Client: The target is a type II toxin-antitoxin system RelE/ParE family toxin from Planomonospora.

Target sequence: MARYTVFLDHEAALAASAMPDRVLKEIVSVLGTLAEDPYPGSDMLDPEGPQTERLVVGESVVMTLVINESAHEINVLGVIWTG

Starting nanobody, numbered sequentially along the chain: QVQLQESGGGLVQAGGSLRLSCAASGTIRSIALMGWYRQAPGKERELVAGILRRSRTKYADSVKSRFTISRDNAKNTVYLQMNSLKPEDTAVYYCAAINRPNLNYLYWGQGTQVTVSS

Folding the sequences together gives this model.
């Protein structure tokens, strides 16, 4: 129901800030969707690990994130431009 | 730490098939993602197919139903079966991987050329 608050870890934010505008547009769009519900649009990072560690494989970007359910937050740990 | 080696590229006629392999070696702890990207001259590198642990797969729309990604976890090897190849599939195909614990780094192979003639 309520949107998740999205935070980027320091290294993720630095990486994103150096990317082309069109990749940044993809990141913003994907994070907007994840903020509504982070589970359908992502995959478990490790199927034997916690459900809250997620991987997002986009067209131009790969992102890794951790969901803090008690705080209703998404922490983006990594953003990797694949181009 | 991690080296990726692609193989299986080559020249093939349209409608034909190729099977690409990518073997990961080095200091491997846990491969969270392996996948294939491709880059044609003058174009940006694009996702072709990715496979996560326990066989969750993703495909670019342009290759769905024609390409199949699979993985042999015992060998840390990923395969790309490419069927019904088209001239627009011509590109250098790169293997990529995320090896835990470094989730902020994507390892790349050196690439293998695939050329599809009409």
């Amino acid at each position: 129901m309520a949107r998740y608050t999205v935070f980027l870890d320091h290294e993720a934010a630095l990486a994103a800030s150096a990317m082309p505008d069109r990749v940044l547009k993809e990141i913003v769009s994907v994070l907007g969707t994840l903020a509504e519900d982070p589970y359908p649009g992502s995959d478990m990072l490790d199927p034997e690990g916690p459900q809250t560690e997620r991987l997002v494989v986009g067209e131009s970007v790969v992102m890794t994130l951790v969901i803090n359910e008690s705080a209703h937050e998404i922490n983006v740990l990594g953003v990797i431009w694949t181009g | 730490q991690v080296q990726l080696q692609e193989s299986g590229g080559g020249l093939v006629q349209a409608g034909g098939s190729l099977r690409l392999s990518c073997a990961a070696s080095g200091t491997i702890r846990s491969i969270a993602l392996m996948g294939w990207y491709r880059q044609a001259p003058g174009k940006e590198r694009e996702l072709v197919a990715g496979i996560l642990r326990r066989s969750r797969t993703k495909y670019a729309d342009s290759v769905k139903s024609r390409f199949t990604i699979s993985r042999d976890n015992a060998k840390n090897t990923v395969y790309l079966q490419m069927n019904s190849l088209k001239p627009e599939d011509t590109a250098v195909y790169y293997c990529a991987a995320i090896n835990r614990p470094n989730l902020n780094y994507l390892y790349w192979g050196q690439g293998t050329q695939v050329t599809v003639s009409s």

Consultant: Every structure and binding outcome here is computed rather than measured.

Client: In the first trial, is binding tighter or looser after Leu52Phe/Arg100His?

Consultant: Neither, by prediction. In the binder's CDR2, Phe52 keeps leucine's contacts with target Asp43 and Leu55 and also reaches Val57. In CDR3, His100 still touches target Asp46 but loses arginine's salt bridges to Asp46 and Glu53. A gain and a loss may cancel. The starting design remains the running best.

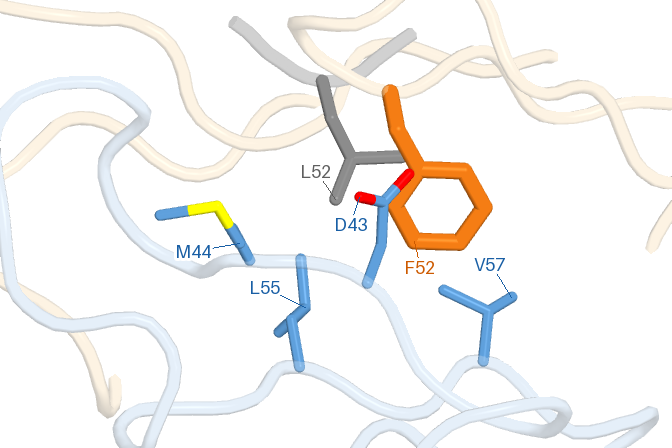
Leu52Phe near target Asp43, Met44, Leu55 and Val57, with the old side chain gray, the new one orange and target residues blue. Each close-up shows one of several predicted models, with close polar atoms joined by dashes; the text goes by what most predictions agree on, which may be fewer bonds.

Client: Is Arg56His/Leu103Met a help, a hindrance, or neither?

Consultant: Neither, as modelled, so it is left behind. CDR2 position 56 gives up its salt bridge to target Asp43 and has no lasting contact left. CDR3's Met103 lies against target Leu45 and Thr64 as leucine does, adding a backbone hydrogen bond to Thr64.

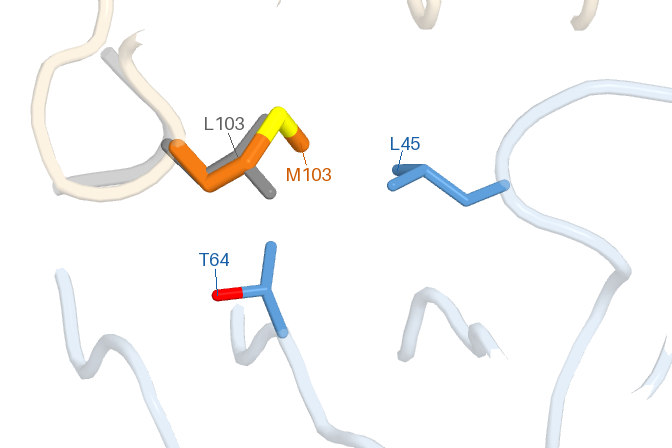
Leu103Met beside target Leu45 and Thr64.

Client: How does Arg53Leu/Tyr105Val affect the favourability of binding?

Consultant: It is predicted to be about the same, and the running best stands. CDR2's Leu53 still meets target Asp46 and Pro47, but without the salt bridge to Asp46, which therefore looks dispensable. CDR3 position 105 only grazes target Ile80 either way.

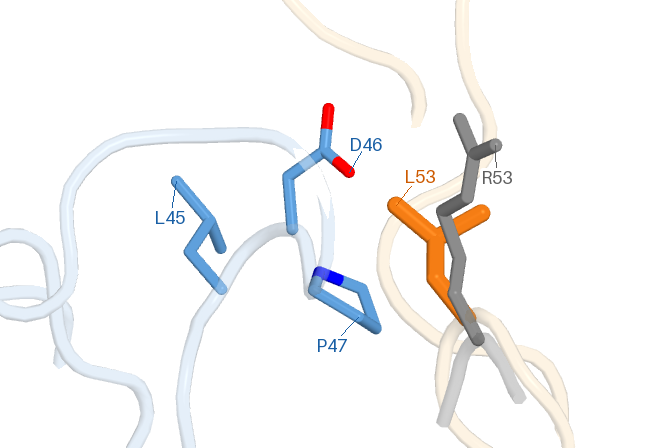
Arg53Leu beside target Leu45, Asp46 and Pro47.

Client: What verdict would you give Leu33Phe/Arg56Asn?

Consultant: Favourable; predicted binding goes up, and this becomes the running best. In CDR1, the ring at 33 trades target Val62 for Leu55 while keeping Val57, all nonpolar strand residues. Asn56 merely brushes target Asp43, losing the salt bridge. Binder Leu103 gains a backbone hydrogen bond to target Thr64, and binder Arg100 loses its bridge to Asp46. The ring may suit that greasy surface, but neither edit can take sole credit.

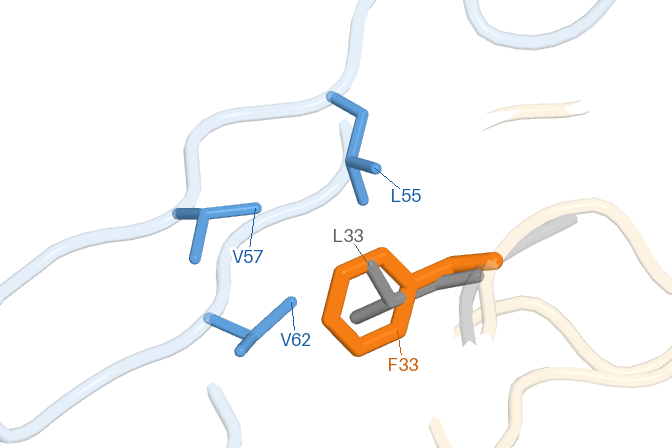
Leu33Phe beside target Leu55, Val57 and Val62.

Client: Does Asn56Gly/Tyr105Phe make the nanobody bind better?

Consultant: No, it is predicted to bind worse, so both edits are dropped. Gly56 loses the faint contact with target Asp43, while Phe105 skims target Ile80 just as tyrosine does. Such small contact changes explain little; glycine may make CDR2 too flexible.

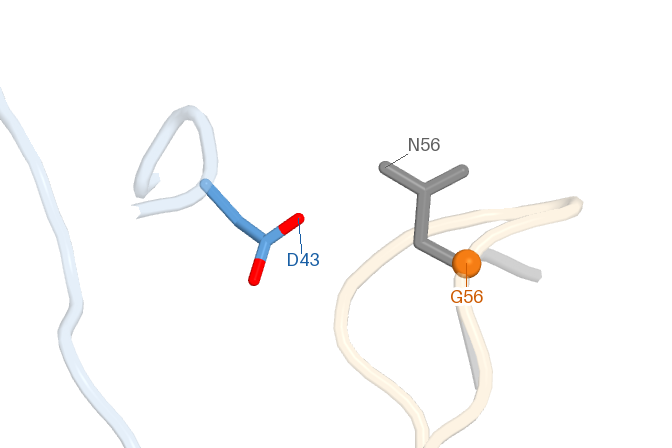
Asn56Gly near target Asp43.

Client: After Ile98Lys/Arg100Ile/Asn104Asp, does it bind more or less avidly?

Consultant: Less avidly, the prediction suggests, and these CDR3 edits are discarded. Lys98 puts a charge against target Leu55, where isoleucine lightly touches Leu55, Val62 and Thr64. Ile100 exchanges the salt bridge to target Glu53 for contact with Leu45 and Asp46. Asp104 keeps only Ile80 among asparagine's faint target contacts. Binder Phe33 and Leu103 also lose nonpolar contacts. New charges beside a greasy surface are a plausible cost.

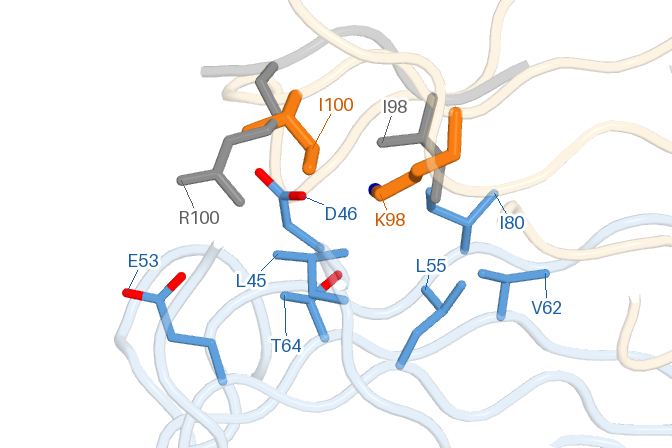
Ile98Lys and Arg100Ile among target Leu45, Asp46, Glu53, Leu55, Val62, Thr64 and Ile80.

Client: Tighter or looser after Phe33Lys/Arg100Trp/Tyr105Leu?

Consultant: Far looser by prediction, so the running best holds. No reliable bound arrangement emerges, leaving the new contacts unknown. The edits replace the ring against target Leu55 and Val57 with a charge, remove the arginine paired with target Glu53, and alter a marginal contact with Ile80. Lysine on that nonpolar patch is one suspect.

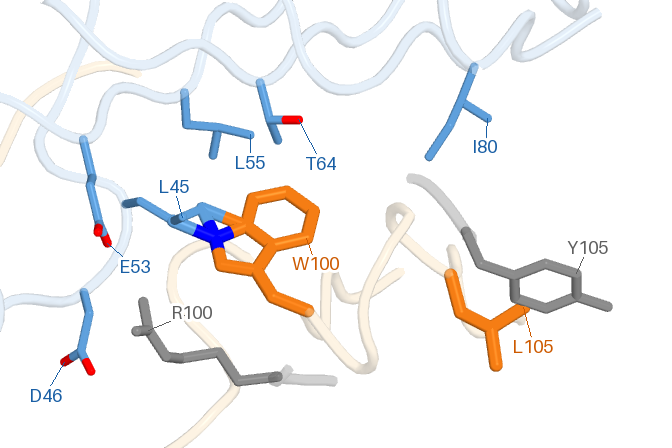
Arg100Trp and Tyr105Leu with target Leu45, Asp46, Glu53, Leu55, Thr64 and Ile80.

Client: Would Ala32Ile/Leu106Arg help or hinder?

Consultant: It is predicted to hinder badly, with no trustworthy model of the complex, and is set aside. In the running best, CDR1's Ala32 sits against target Leu45 and CDR3's Leu106 against target Ile80. Isoleucine might crowd the first spot, and arginine brings charge to the second, hydrophobic one.

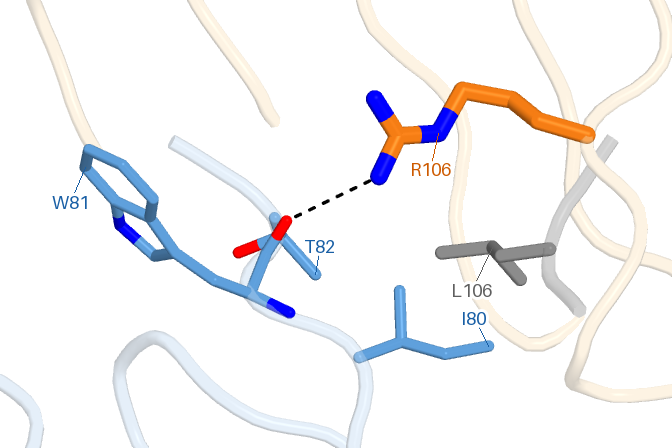
Leu106Arg beside target Ile80, Trp81 and Thr82.

Client: What does Phe33Leu/Leu103Ile do to the favourability of binding?

Consultant: Essentially nothing in the prediction, so Phe33 and Leu103 stay. Leu33 returns from target Leu55 to Val62, keeping Val57. Ile103 still meets target Leu45 and Thr64, without the backbone hydrogen bond. Binder Arg100 regains its bridge to Asp46, while Ala32 leaves Leu45. Both edited positions seem to accept more than one hydrophobic shape.

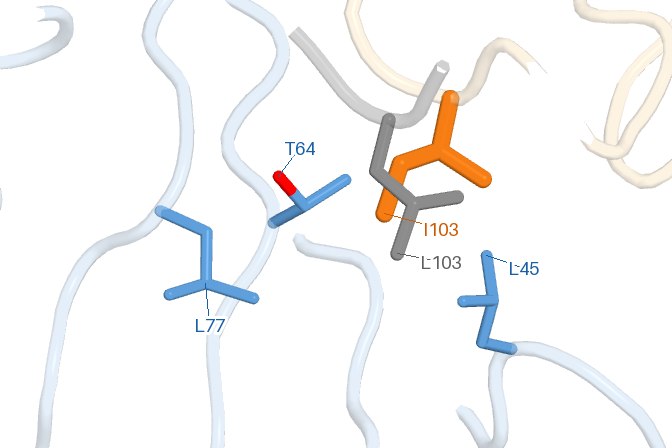
Leu103Ile beside target Leu45, Thr64 and Leu77.

Client: Your verdict on Lys58Gln/Leu106Asp?

Consultant: Strongly unfavourable; predicted binding falls steeply, no dependable complex forms, and the pair is rejected. CDR2's Lys58 otherwise lies along target Val57 and hydrogen-bonds to its backbone, which shorter glutamine may not manage. Asp106 again substitutes a charge for the leucine against target Ile80, this time a negative one.

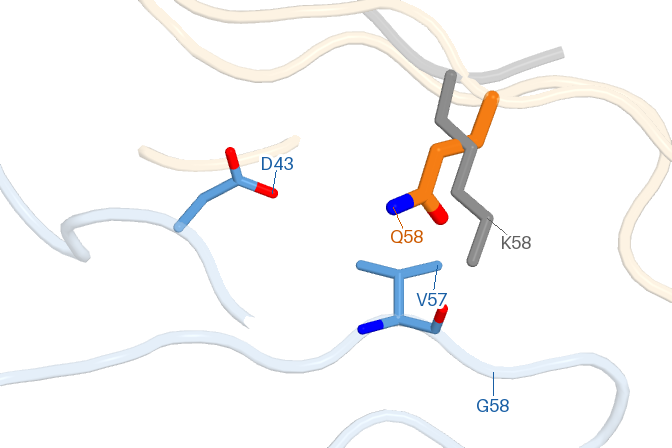
Lys58Gln near target Asp43, Val57 and Gly58.

Client: Does Arg53Ala/Tyr105Asn improve binding?

Consultant: Yes, predicted binding goes up, making this the running best. Ala53 keeps target Pro47 but releases Asp46, which now forms a salt bridge with binder Arg100. Binder Arg54 gains target Met44, although Phe33 loses Leu55 and Leu103 its hydrogen bond to Thr64. Asn105 remains marginal at Ile80. Trimming 53 may let the neighbouring arginines settle, but the polar swap at 105 could matter too.

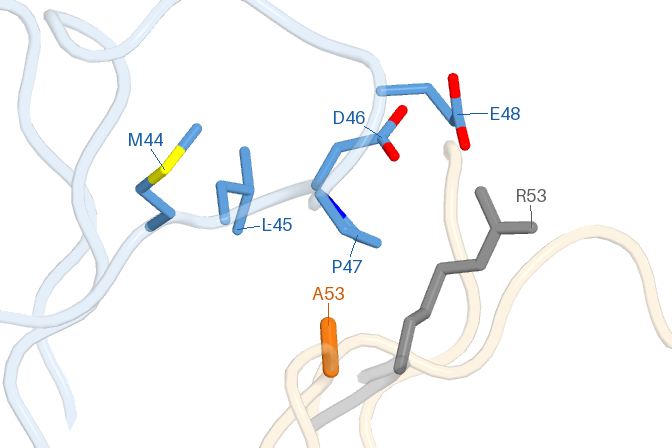
Arg53Ala beside target Met44, Leu45, Asp46, Pro47 and Glu48.

Client: More or less avid after Arg54Asn/Leu106Arg?

Consultant: Much less avid, by prediction, and neither edit is kept. The complex cannot be placed with confidence. The edits remove the CDR2 arginine resting on target Met44 and Pro47, and the leucine against target Ile80 and Thr82. Each charged replacement of Leu106 has accompanied this collapse, which implicates it, though always alongside another edit.

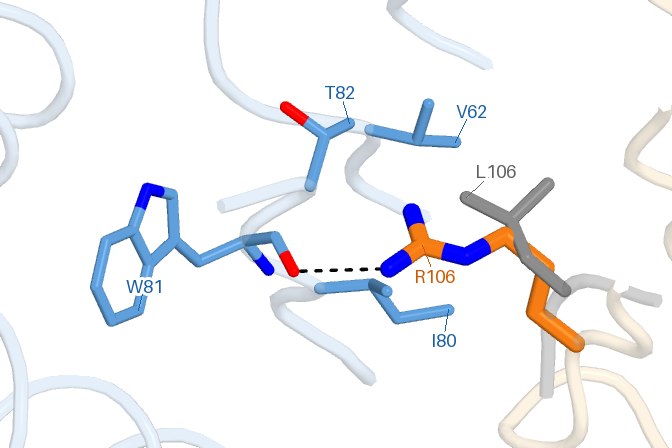
Leu106Arg with target Val62, Ile80, Trp81 and Thr82.

Client: Is binding tighter or looser after Leu52Phe/Arg54Ser?

Consultant: Much tighter, as predicted, and this is the new running best. Leu52 here touches only target Asp43, whereas Phe52 also covers Leu55 and Val57. Ser54 leaves target Met44 and Pro47 to hydrogen-bond with Asp43. Binder Asn56 closes on Asp43 and Phe33 regains Leu55, while Lys58 swaps an Asp43 salt bridge and its packing with Val57 for a hydrogen bond to Val57's backbone. Phe52 brings no net gain in the first trial, so its benefit may depend on its neighbours, or serine may contribute much of this one.

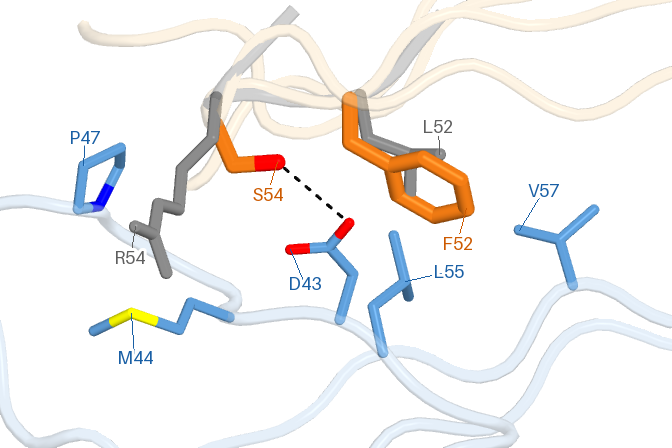
Leu52Phe and Arg54Ser with target Asp43, Met44, Pro47, Leu55 and Val57.

Client: Is Ala53Arg/Arg100His a help or a hindrance?

Consultant: Neither in the prediction, so the running best is unchanged. His100 touches target Leu45 but loses the hydrogen bond to its backbone and the salt bridge to Asp46. Arg53 picks up that bridge while keeping Pro47. Apparently either binder loop can supply Asp46's partner.

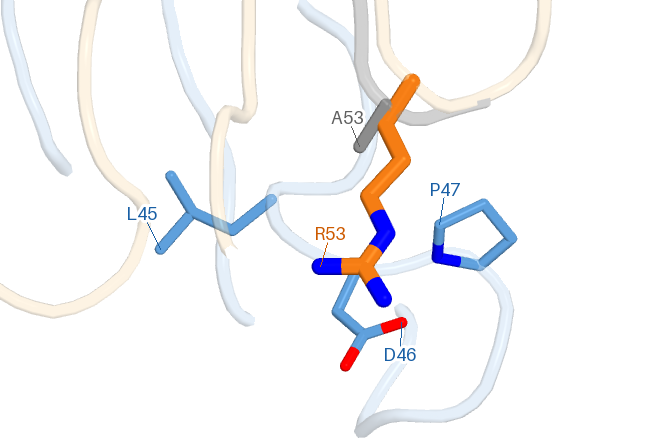
Ala53Arg near target Leu45, Asp46 and Pro47.

Client: How is the favourability of binding affected by Ser54Lys/Leu103Ala?

Consultant: It is predicted to go down, so neither carries forward. Lys54 drops the hydrogen bond to target Asp43 and lies over Met44 and Pro47, as arginine does there. Ala103 loses target Leu45 and only skims Thr64 and Ile80. Binder Asn56 and Phe33 also lose Asp43 and Leu55, respectively. Either the long side chain at 54 or the lost hydrophobic bulk at 103 could be responsible.

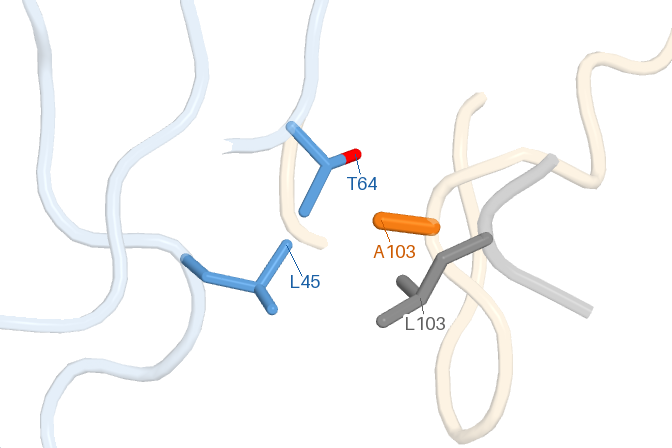
Leu103Ala beside target Leu45 and Thr64.

Client: What is the verdict on Ala53Gly/Asn104Ser?

Consultant: Very unfavourable; predicted binding drops sharply, and the running best stays. Gly53 retains only a light touch on target Pro47 and Met44, and binder Ser54 loses its hydrogen bond to Asp43. Ser104 replaces several faint contacts with a hydrogen bond to target Leu77's backbone. The contacts hardly explain so large a fall, though glycine may again loosen CDR2.

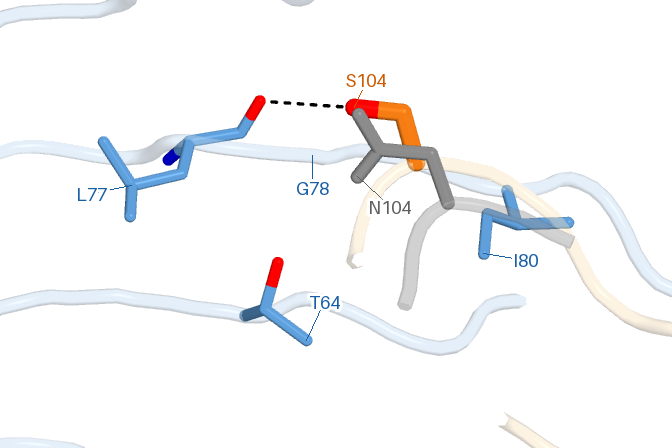
Asn104Ser near target Thr64, Leu77, Gly78 and Ile80.

Client: Does Ile98Phe/Asn99Val/Pro101Gly make it bind better?

Consultant: Yes, modelled binding goes up, and all three CDR3 edits enter the running best. Ile98 meets only target Leu55, while Phe98 spans Leu55, Val62, Thr64 and Ile80. Positions 99 and 101 make no lasting contact before or after, but could reshape the loop. Binder framework Leu47 gains a backbone-to-backbone hydrogen bond with target Glu59, while Phe33 loses Leu55 and Leu103 loses Leu45. The ring covering the strands is an appealing explanation, though not isolated.

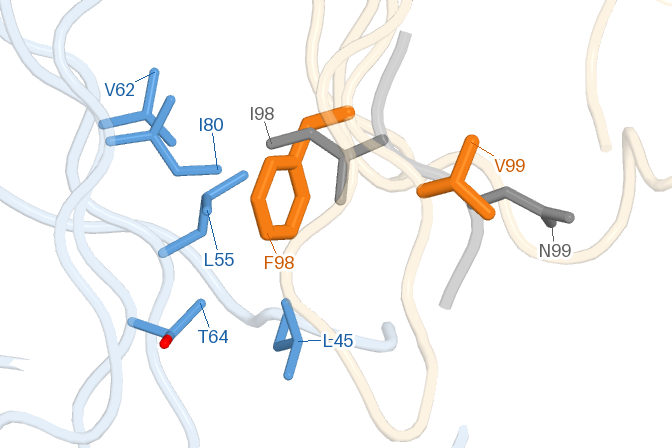
Ile98Phe and Asn99Val with target Leu45, Leu55, Val62, Thr64 and Ile80.

Client: After Ala32Val/Phe98Gln, does it bind more or less avidly?

Consultant: Apparently neither; predicted binding looks unchanged, so Ala32 and Phe98 remain. Val32 keeps target Leu45, but Gln98 holds only Leu55. Binder Phe33 and Leu103 reach Leu55 and Thr64, perhaps compensating, while Arg100 leaves Leu45. The ring at 98 thus seems replaceable in this setting.

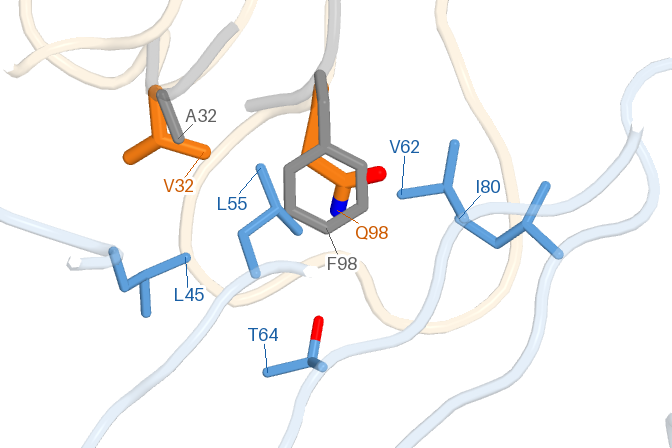
Phe98Gln and Ala32Val with target Leu45, Leu55, Val62, Thr64 and Ile80.

Client: Tighter or looser after Phe52Leu/Phe98Ile?

Consultant: Looser, by prediction, so both rings are retained. Leu52 loses target Val57, and Ile98 keeps only Val62. Binder Leu47 loses Val57 and its hydrogen bond to Glu59, and Ala32 leaves Leu45, though Lys58 and Leu103 pick up Val57 and Leu45. Removing both rings probably leaves the strands too thinly covered.

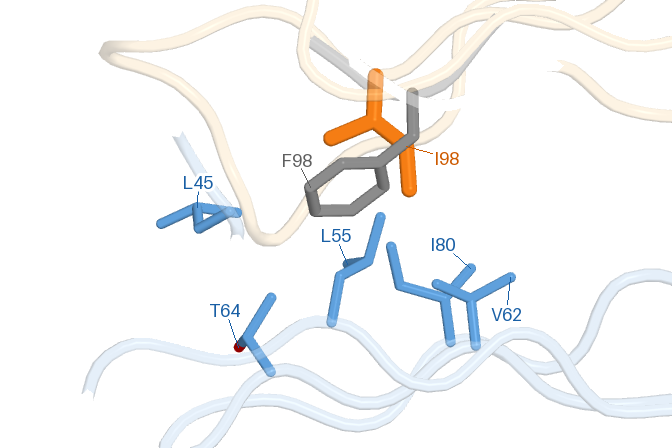
Phe98Ile with target Leu45, Leu55, Val62, Thr64 and Ile80.

Client: Which design is best overall?

Consultant: The one carrying Leu33Phe/Leu52Phe/Arg53Ala/Arg54Ser/Arg56Asn/Ile98Phe/Asn99Val/Pro101Gly/Tyr105Asn. It is predicted to bind far better than the starting nanobody, with a confidently modelled interface.

Its sequence: QVQLQESGGGLVQAGGSLRLSCAASGTIRSIAFMGWYRQAPGKERELVAGIFASSNTKYADSVKSRFTISRDNAKNTVYLQMNSLKPEDTAVYYCAAFVRGNLNNLYWGQGTQVTVSS

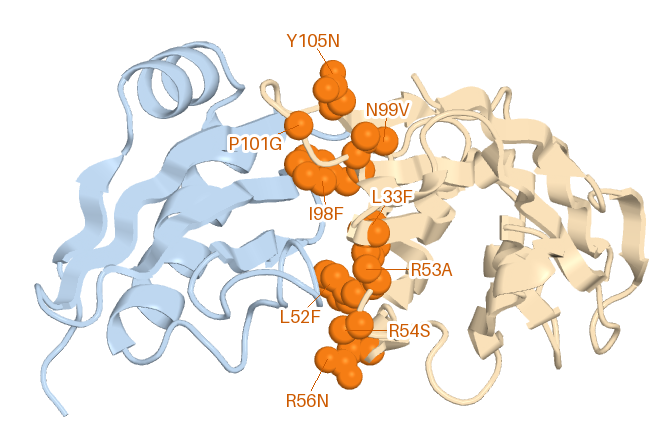
The whole final complex, with the target pale blue, the binder pale orange and side chains that differ from the start as orange spheres.

Client: What does this target want from a binder?

Consultant: The predictions favour hydrophobic cover for the target's strand residues Leu55, Val57, Val62, Thr64 and Ile80. Binder Phe33, Phe52, Phe98, Leu47 and Leu106 provide it, though 33 and 98 tolerate some substitutions. Framework Tyr37 and Trp108 rest on target Thr82, and framework Glu44 pairs with target Arg22; these positions are never varied.

Along the target's Asp43 to Pro47 loop, the predictions favour short polar side chains at binder 54 and 56 to hydrogen-bond with Asp43, small nonpolar ones at 32 and 53 against Leu45 and Pro47, and an arginine, here at 100, for Asp46. Extra arginines in CDR2 appear unnecessary. Binder Lys58 is worth keeping for its bond to Val57's backbone, as is hydrophobic bulk at 103.

Since every trial combines edits, the warnings are inferences: avoid charge at binder 106 above all, lysine at 33 or 98, glycine at 53 or 56, and losing the rings at 52 and 98 together.